The target is Oxysterol-binding protein-related protein 9-like, from Endopterygota.

Target sequence: MPAPRHRHGDLERRISEADAYLQIMIDLVSKMSTRVSELADPHEKSKGQVILDHSNAMLDNIKHSIVLLQIAKVLNAVYFIAYNTTVLTV

Starting minibinder: MEEEEEEEEEEEEEEEEEEEEDDMDEEDRDLFRKLKRAIKKIMEVLKKIKEEIEEPPSSGGGPNTDDIYYLAIHKIDQPLRPLPRLLALL

Structure prediction before any mutation:
């Protein structure tokens, strides 16, 4: 049971999908930041800034999650190769 | 001082606020809608990744690859926890 999973195909596709939606969110938050910076009313600007702050925090968390998933995928592939090499020589 | 009375007066206007917030045009509303949709899609993909990663600790808590996947699962949960509050702001 300690054999590593080699379901990397599905995982890779889903990680790429999440990254694609992340890029869309980054673009949208960038546009929203521009719009908020153009607001003259301090009250409306403050409301927009709250949304921006939450959006940016979520962006950072999602980016870190995706990076960790990609690292885990690479390490799993390395362990899969090492495991197969050891098992095959037995 | 006067800002709050305008909000109160037009609360009956069916929240159309078309004149109250005319500086928020249709493009701005579309931007927020697209952002909300992108966030929901990212949330859905991350949940699918979480489900596809080694869900069983019953696999015996395997080697380092399993530990890294568990760390990644934890990182996926971090962006999901603030998501309902973010969507409520949008």
């Amino acid at each position: 049971m300690p054999a590593p999973r080699h379901r990397h195909g599905d995982l890779e596709r889903r990680i790429s999908e999440a990254d694609a939606y992340l890029q869309i969110m980054i673009d949208l938050v960038s546009k929203m930041s521009t719009r908020v910076s153009e607001l003259a009313d301090p009250h409306e600007k403050s409301k927009g800034q709250v949304i921006l702050d939450h959006s940016n925090a979520m962006l950072d968390n999602i980016k870190h999650s995706i990076v960790l998933l990609q690292i885990a995928k690479v390490l799993n592939a390395v362990y899969f190769i090492a495991y197969n090499t050891t098992v095959l020589t037995v | 001082m006067e800002e709050e009375e305008e909000e109160e007066e037009e609360e009956e206007e069916e929240e159309e606020e078309e004149e109250e917030e005319d500086d928020m045009d249709e493009e701005d509303r579309d931007l927020f809608r697209k952002l909300k949709r992108a966030i929901k899609k990212i949330m859905e993909v991350l949940k699918k990744i979480k489900e596809e990663i080694e869900e069983p600790p019953s696999s015996g808590g395997g080697p380092n690859t399993d530990d890294i996947y568990y760390l990644a699962i934890h990182k996926i949960d971090q962006p999901l926890r603030p998501l309902p509050r973010l969507l409520a702001l949008l």

Every structure and effect described here comes from computer prediction, not from measurement.

## Mutant 1

Problem: True or false: relative to the starting design, our first incumbent, changing binder Leu83 to Gly would favor binding.

Solution: False; it is predicted to disfavor binding, and the incumbent stays. Leu83, in the binder's second helix, rests against target Met58. With glycine, the binder cannot be placed reliably. Losing a hydrophobic side chain, loosening the helix, or both could be responsible.

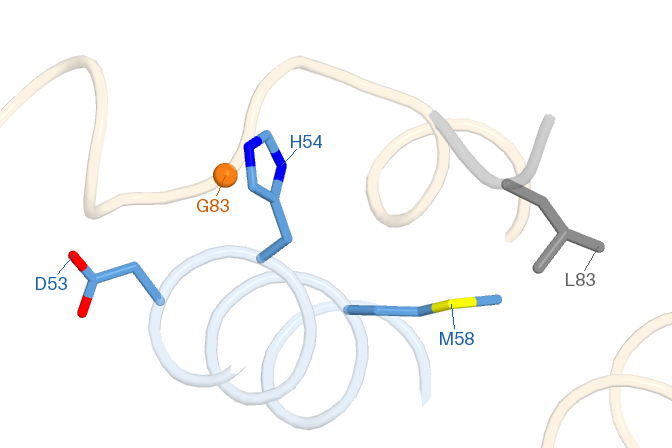
Leu83 to Gly, laid onto the earlier pose, with the old side chain gray, the new residue orange, and target Asp53, His54 and Met58 blue. Only one of the repeated predictions is pictured each time, with dashes for its possible hydrogen bonds; a bond that most other predictions lack is treated as absent in the text.

## Mutant 2

Problem: Identify the impact of changing binder Gln78 to Gly on binding strength.

Solution: Predicted strength is essentially unaffected, so the change is dropped. Gln78, in the second helix, has no lasting contact to lose. Glycine only grazes target Asn61, and a new contact between binder Leu89 and target Val50 brings no evident benefit.

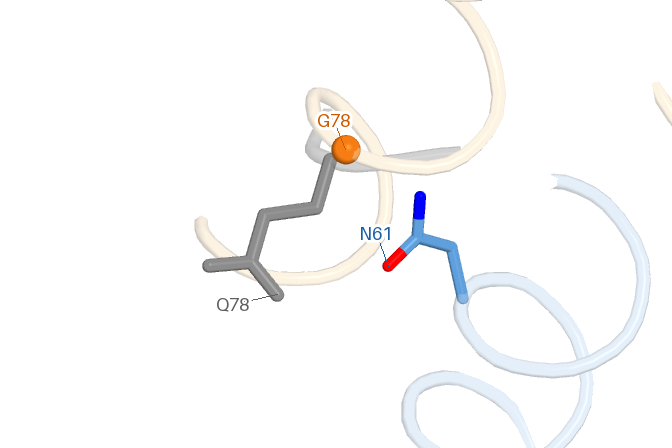
Gln78 to Gly, with target Asn61.

## Mutant 3

Problem: What happens to binding when the binder carries Lys34 to Phe?

Solution: Predicted binding stays level, and Lys34 remains. Either residue at this first-helix position lies against target Leu28, suggesting that lysine's hydrocarbon stem already supplies enough nonpolar surface.

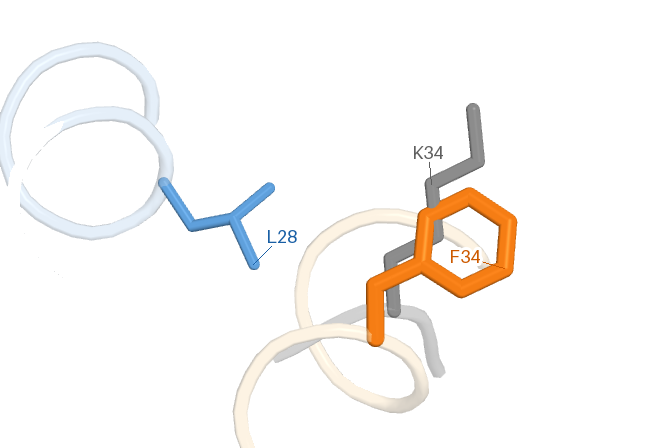
Lys34 to Phe, with target Leu28.

## Mutant 4

Problem: Should I expect the binder changes Ile49 to Trp and Ile76 to Leu to leave binding intact, or alter it?

Solution: Expect them to alter it for the worse; neither is kept. In the incumbent, first-helix Ile49 nestles among target Leu11, Arg14, Ile15 and Leu69, while second-helix Ile76 meets target Ser65 and Leu69. The mutant yields no trustworthy arrangement. Tryptophan may be too bulky for its surroundings, but the two changes cannot be judged separately.

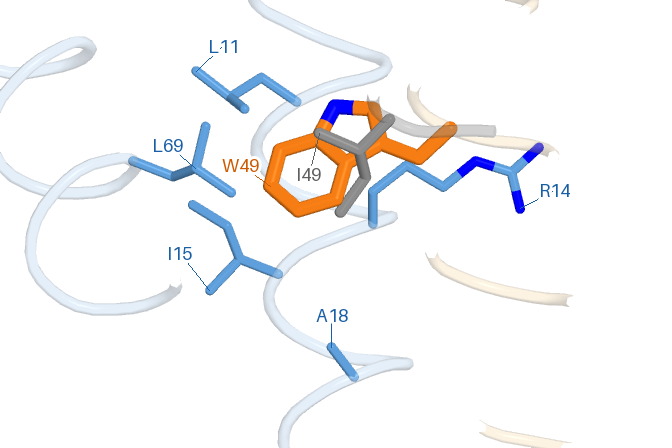
Ile49 to Trp, with target Leu11, Arg14, Ile15 and Leu69.

## Mutant 5

Problem: Would a binder with Ala38 to Ile bind more weakly than the incumbent, or more strongly?

Solution: More strongly, by prediction, and it becomes the incumbent. Ala38, in the first helix, scarcely reaches target Ile24 and Leu28. Isoleucine sits against both, as well as target Tyr21 and Met25, apparently filling a hydrophobic space that alanine leaves open.

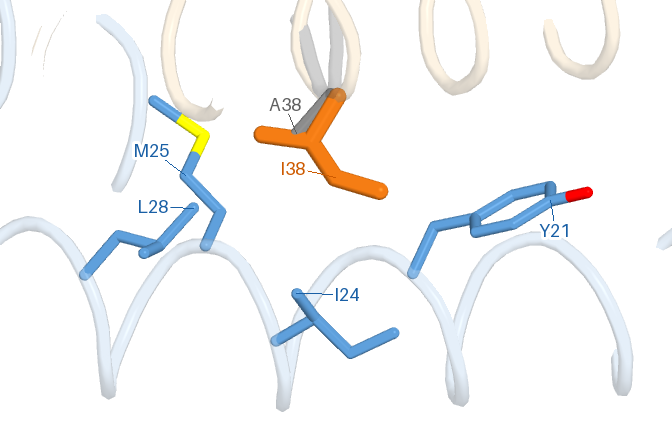
Ala38 to Ile, with target Tyr21, Ile24, Met25 and Leu28.

## Mutant 6

Problem: True or false: relative to the incumbent, changing binder Leu46 to Ile would favor binding.

Solution: False; modelled binding is about the same, and Leu46 stays. This first-helix position trades target Ile62 for Leu69 as the binder shifts. Binder Ile76 gains target Leu68 while binder Tyr69 loses target Leu11, among other exchanges that seem to cancel.

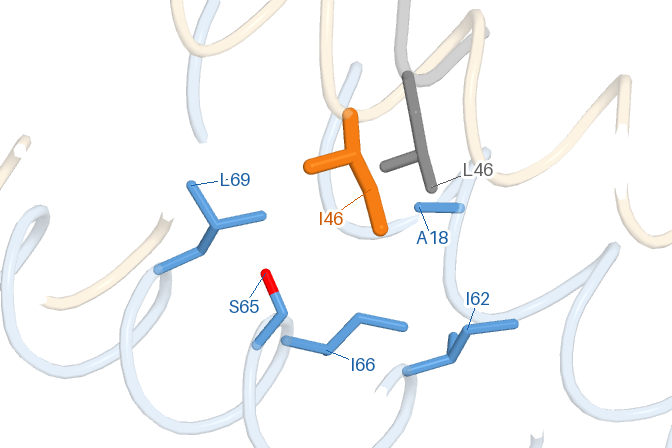
Leu46 to Ile, with target Ala18, Ile62 and Leu69.

## Mutant 7

Problem: Identify the impact of the binder changes Leu46 to Asn and Gly61 to Arg on binding strength.

Solution: Computed strength hardly moves, and neither change is adopted. Polar asparagine gives up the contact with target Ile62, while binder loop position 61 has no steady partner before or after. The Leu46 contact therefore looks dispensable, although the pairing leaves some doubt.

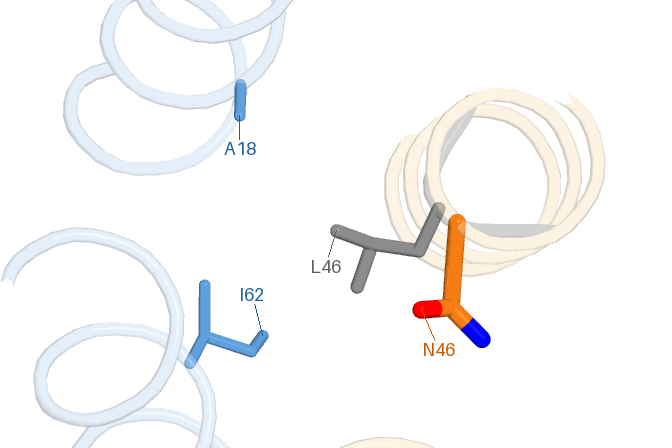
Leu46 to Asn, with target Ala18 and Ile62.

## Mutant 8

Problem: What happens to binding when the binder carries Lys41 to Phe?

Solution: Binding is predicted to stay level, so the incumbent holds. From the first helix, both side chains lean on target Tyr21. Pairing two aromatic rings seems to offer no advantage over laying lysine's stem against the tyrosine.

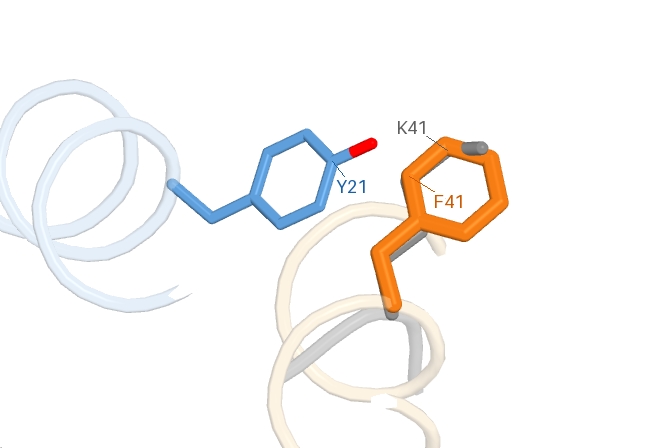
Lys41 to Phe, with target Tyr21.

## Mutant 9

Problem: Should I expect changing binder Ile38 to Val to leave binding intact, or alter it?

Solution: Expect it to leave binding intact; Ile38 is retained. Valine, one carbon shorter, loses target Tyr21 but still covers target Ile24, Met25 and Leu28. A branched hydrophobic residue reaching those three appears sufficient.

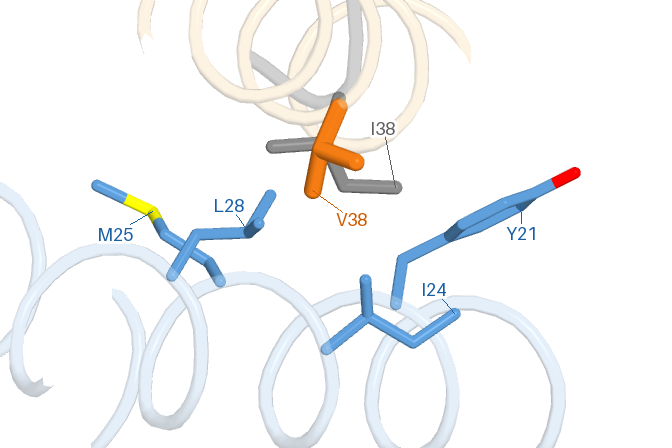
Ile38 to Val, with target Tyr21, Ile24, Met25 and Leu28.

## Mutant 10

Problem: Would a binder with Val45 to Thr and Pro79 to Ala bind more weakly than the incumbent, or more strongly?

Solution: Much more strongly, by prediction, and both changes enter the incumbent. First-helix Val45 touches target Arg14, Glu17, Ala18 and Tyr21; threonine keeps only Arg14 and Ala18. Second-helix Pro79 rests on target Asn61 and Ile62, whereas alanine merely brushes these and Met58.

These thinner contacts do not explain the gain. Removing proline may let the second helix form more regularly, and threonine's hydroxyl may suit the charged neighborhood, but neither change is tested alone.

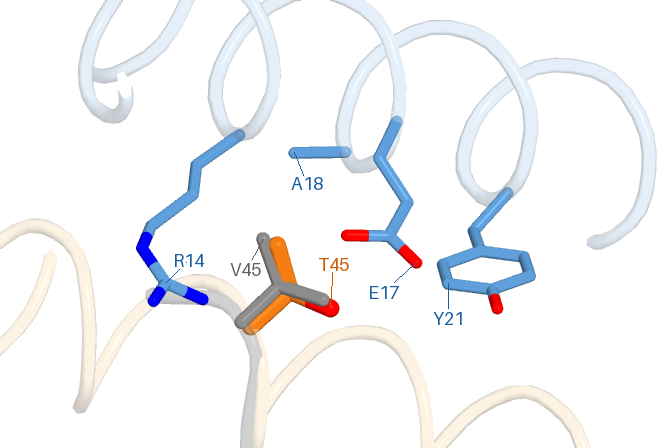
Val45 to Thr, with target Arg14, Glu17, Ala18 and Tyr21.

## Mutant 11

Problem: True or false: relative to the incumbent, changing binder Phe32 to Trp would favor binding.

Solution: False; predicted binding is unaffected, and Phe32 stays. This first-helix ring contacts target Met32 and Ile51, and tryptophan extends to target Val36 and Gly48 too. Binder Leu31 meanwhile loses target Leu28, which may offset the wider coverage.

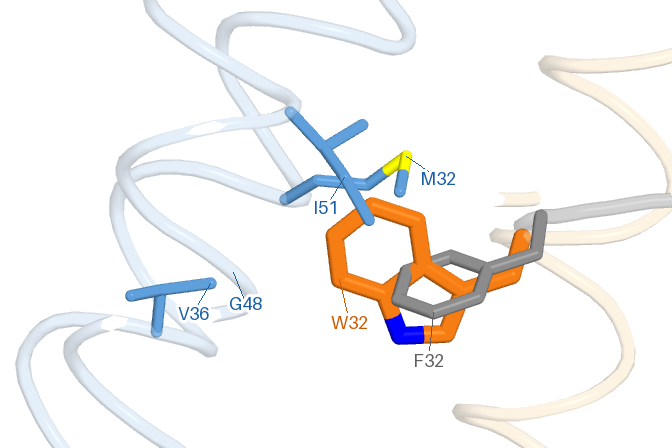
Phe32 to Trp, with target Met32, Val36, Gly48 and Ile51.

## Mutant 12

Problem: Identify the impact of the binder changes Glu52 to Tyr and Tyr69 to Gln on binding strength.

Solution: Predicted strength decreases, and both are discarded. First-helix Glu52 forms a salt bridge with target Arg14 and a hydrogen bond to the backbone of target Leu11. Tyrosine loses both, though it contacts target Arg7 and Leu11. Second-helix Tyr69 lies against target Leu11, Leu69 and Ala72 and hydrogen-bonds to target Asn76; glutamine only skims Leu11 and Ala72. The lost charge, the lost ring, or both could account for the decline.

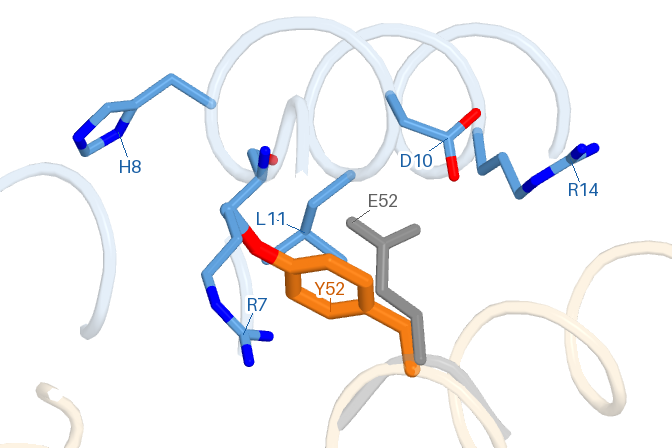
Glu52 to Tyr, with target Arg7, Asp10, Leu11 and Arg14.

## Mutant 13

Problem: What happens to binding when the binder carries Pro57 to Ser and Lys75 to Arg?

Solution: Modelled binding stays level, leaving the incumbent in place. In the second helix, arginine keeps lysine's contacts with target His64 and Ser65 and adds a hydrogen bond to target Asn61. In the loop, serine touches target Arg5 more lightly than proline does, and binder Ser58 and Ser59 lose backbone hydrogen bonds with target His6. Gains and losses plausibly balance.

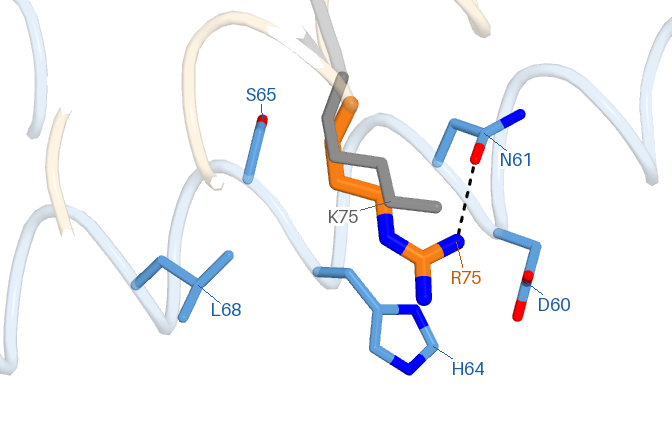
Lys75 to Arg, with target Asn61, His64 and Ser65.

## Mutant 14

Problem: Should I expect the binder changes Ile49 to Leu and Pro82 to Asp to leave binding intact, or alter it?

Solution: Expect them to alter it for the better; this mutant is the new incumbent. Leucine keeps target Arg14 and Leu69 but releases Leu11 and Ile15. Second-helix Pro82 has no stable partner, whereas aspartate reaches target Met58. An acid is an unlikely match for methionine, so removing another helical proline may matter more, although leucine's share is unknown.

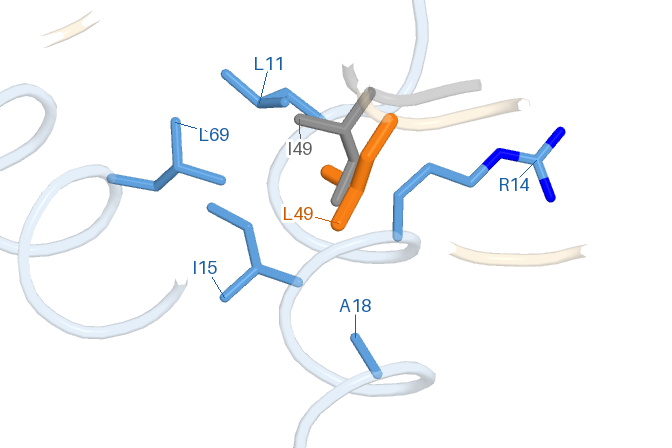
Ile49 to Leu, with target Leu11, Arg14, Ile15 and Leu69.

## Mutant 15

Problem: Would a binder with Ala79 to Met bind more weakly than the incumbent, or more strongly?

Solution: Far more weakly, by prediction, so Ala79 stays. Alanine now sits against target Ile62, and methionine adds target Met58 and Asn61. Yet binder Glu52 loses its salt bridge to target Arg14 and its hydrogen bond to target Leu11. The longer side chain may act as a wedge, disturbing distant contacts.

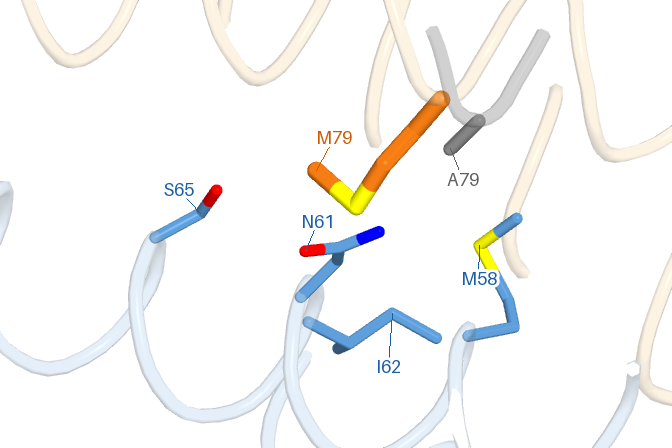
Ala79 to Met, with target Met58, Asn61, Ile62 and Ser65.

## Mutant 16

Problem: True or false: relative to the incumbent, changing binder Leu83 to Phe would favor binding.

Solution: False; computed binding is roughly equal, and Leu83 remains. Both residues rest on target Met58. Taken with the glycine mutant, this suggests that the position needs a substantial hydrophobic side chain but tolerates different shapes.

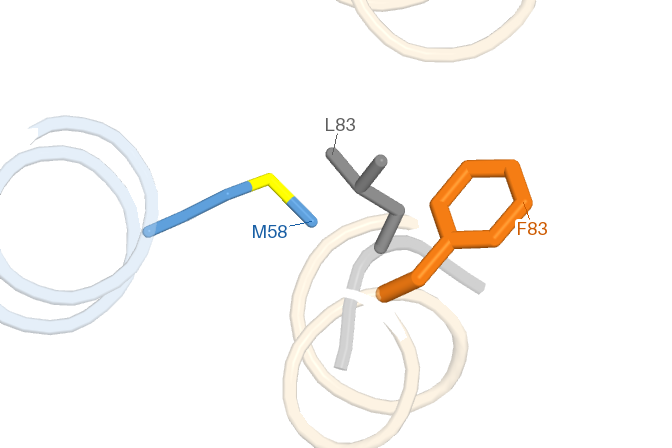
Leu83 to Phe, with target Met58.

## Mutant 17

Problem: Identify the impact of changing binder Leu86 to Ile on binding strength.

Solution: Predicted strength increases, and the change is kept. Near the end of the second helix, leucine contacts only target Ser55, while isoleucine also engages target His54 and Met58. Binder Ala79 gains target Met58 as well. Since leucine and isoleucine are isomers, the benefit probably comes from shape.

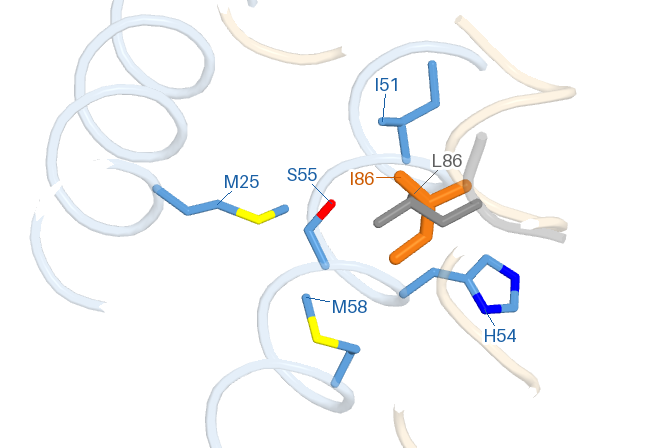
Leu86 to Ile, with target His54, Ser55 and Met58.

## What the target wants

Mutant 17 is the best design overall, predicted to bind far better than the start. It carries Ala38 to Ile, Val45 to Thr, Ile49 to Leu, Pro79 to Ala, Pro82 to Asp and Leu86 to Ile.

Final sequence: MEEEEEEEEEEEEEEEEEEEEDDMDEEDRDLFRKLKRIIKKIMETLKKLKEEIEEPPSSGGGPNTDDIYYLAIHKIDQALRDLPRILALL

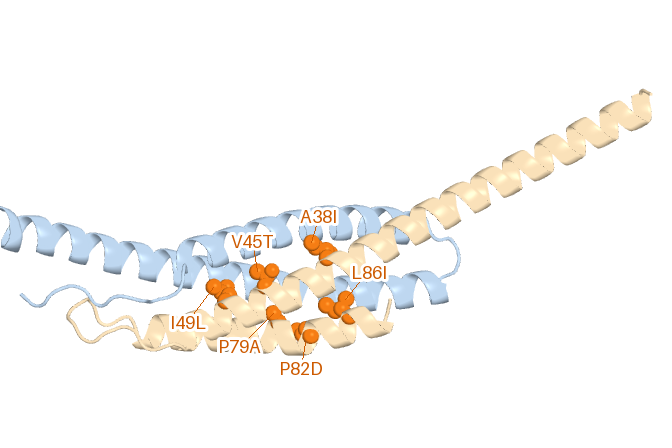
The final complex, with the target pale blue, the binder pale orange and side chains that differ from the start as orange spheres.

The predictions favor two helices presenting well-fitted hydrophobic side chains. Binder position 38 does best with isoleucine or valine against target Ile24, Met25 and Leu28. Around target Met58, the binder is well served by leucine or phenylalanine at 83, isoleucine at 86 and a small alanine at 79.

Less directly, paired changes support binder Thr45 and Leu49, and replacing the prolines at 79 and 82. They also argue for keeping binder Glu52 opposite target Arg14, and binder Tyr69 beside target Ala72 and Asn76.

The predictions discourage glycine at binder position 83, methionine at 79 and possibly tryptophan at 49. Added aromatic bulk at 32, 34 or 41 brings no predicted gain, so choose side chains that fit the available space and preserve the contacts elsewhere.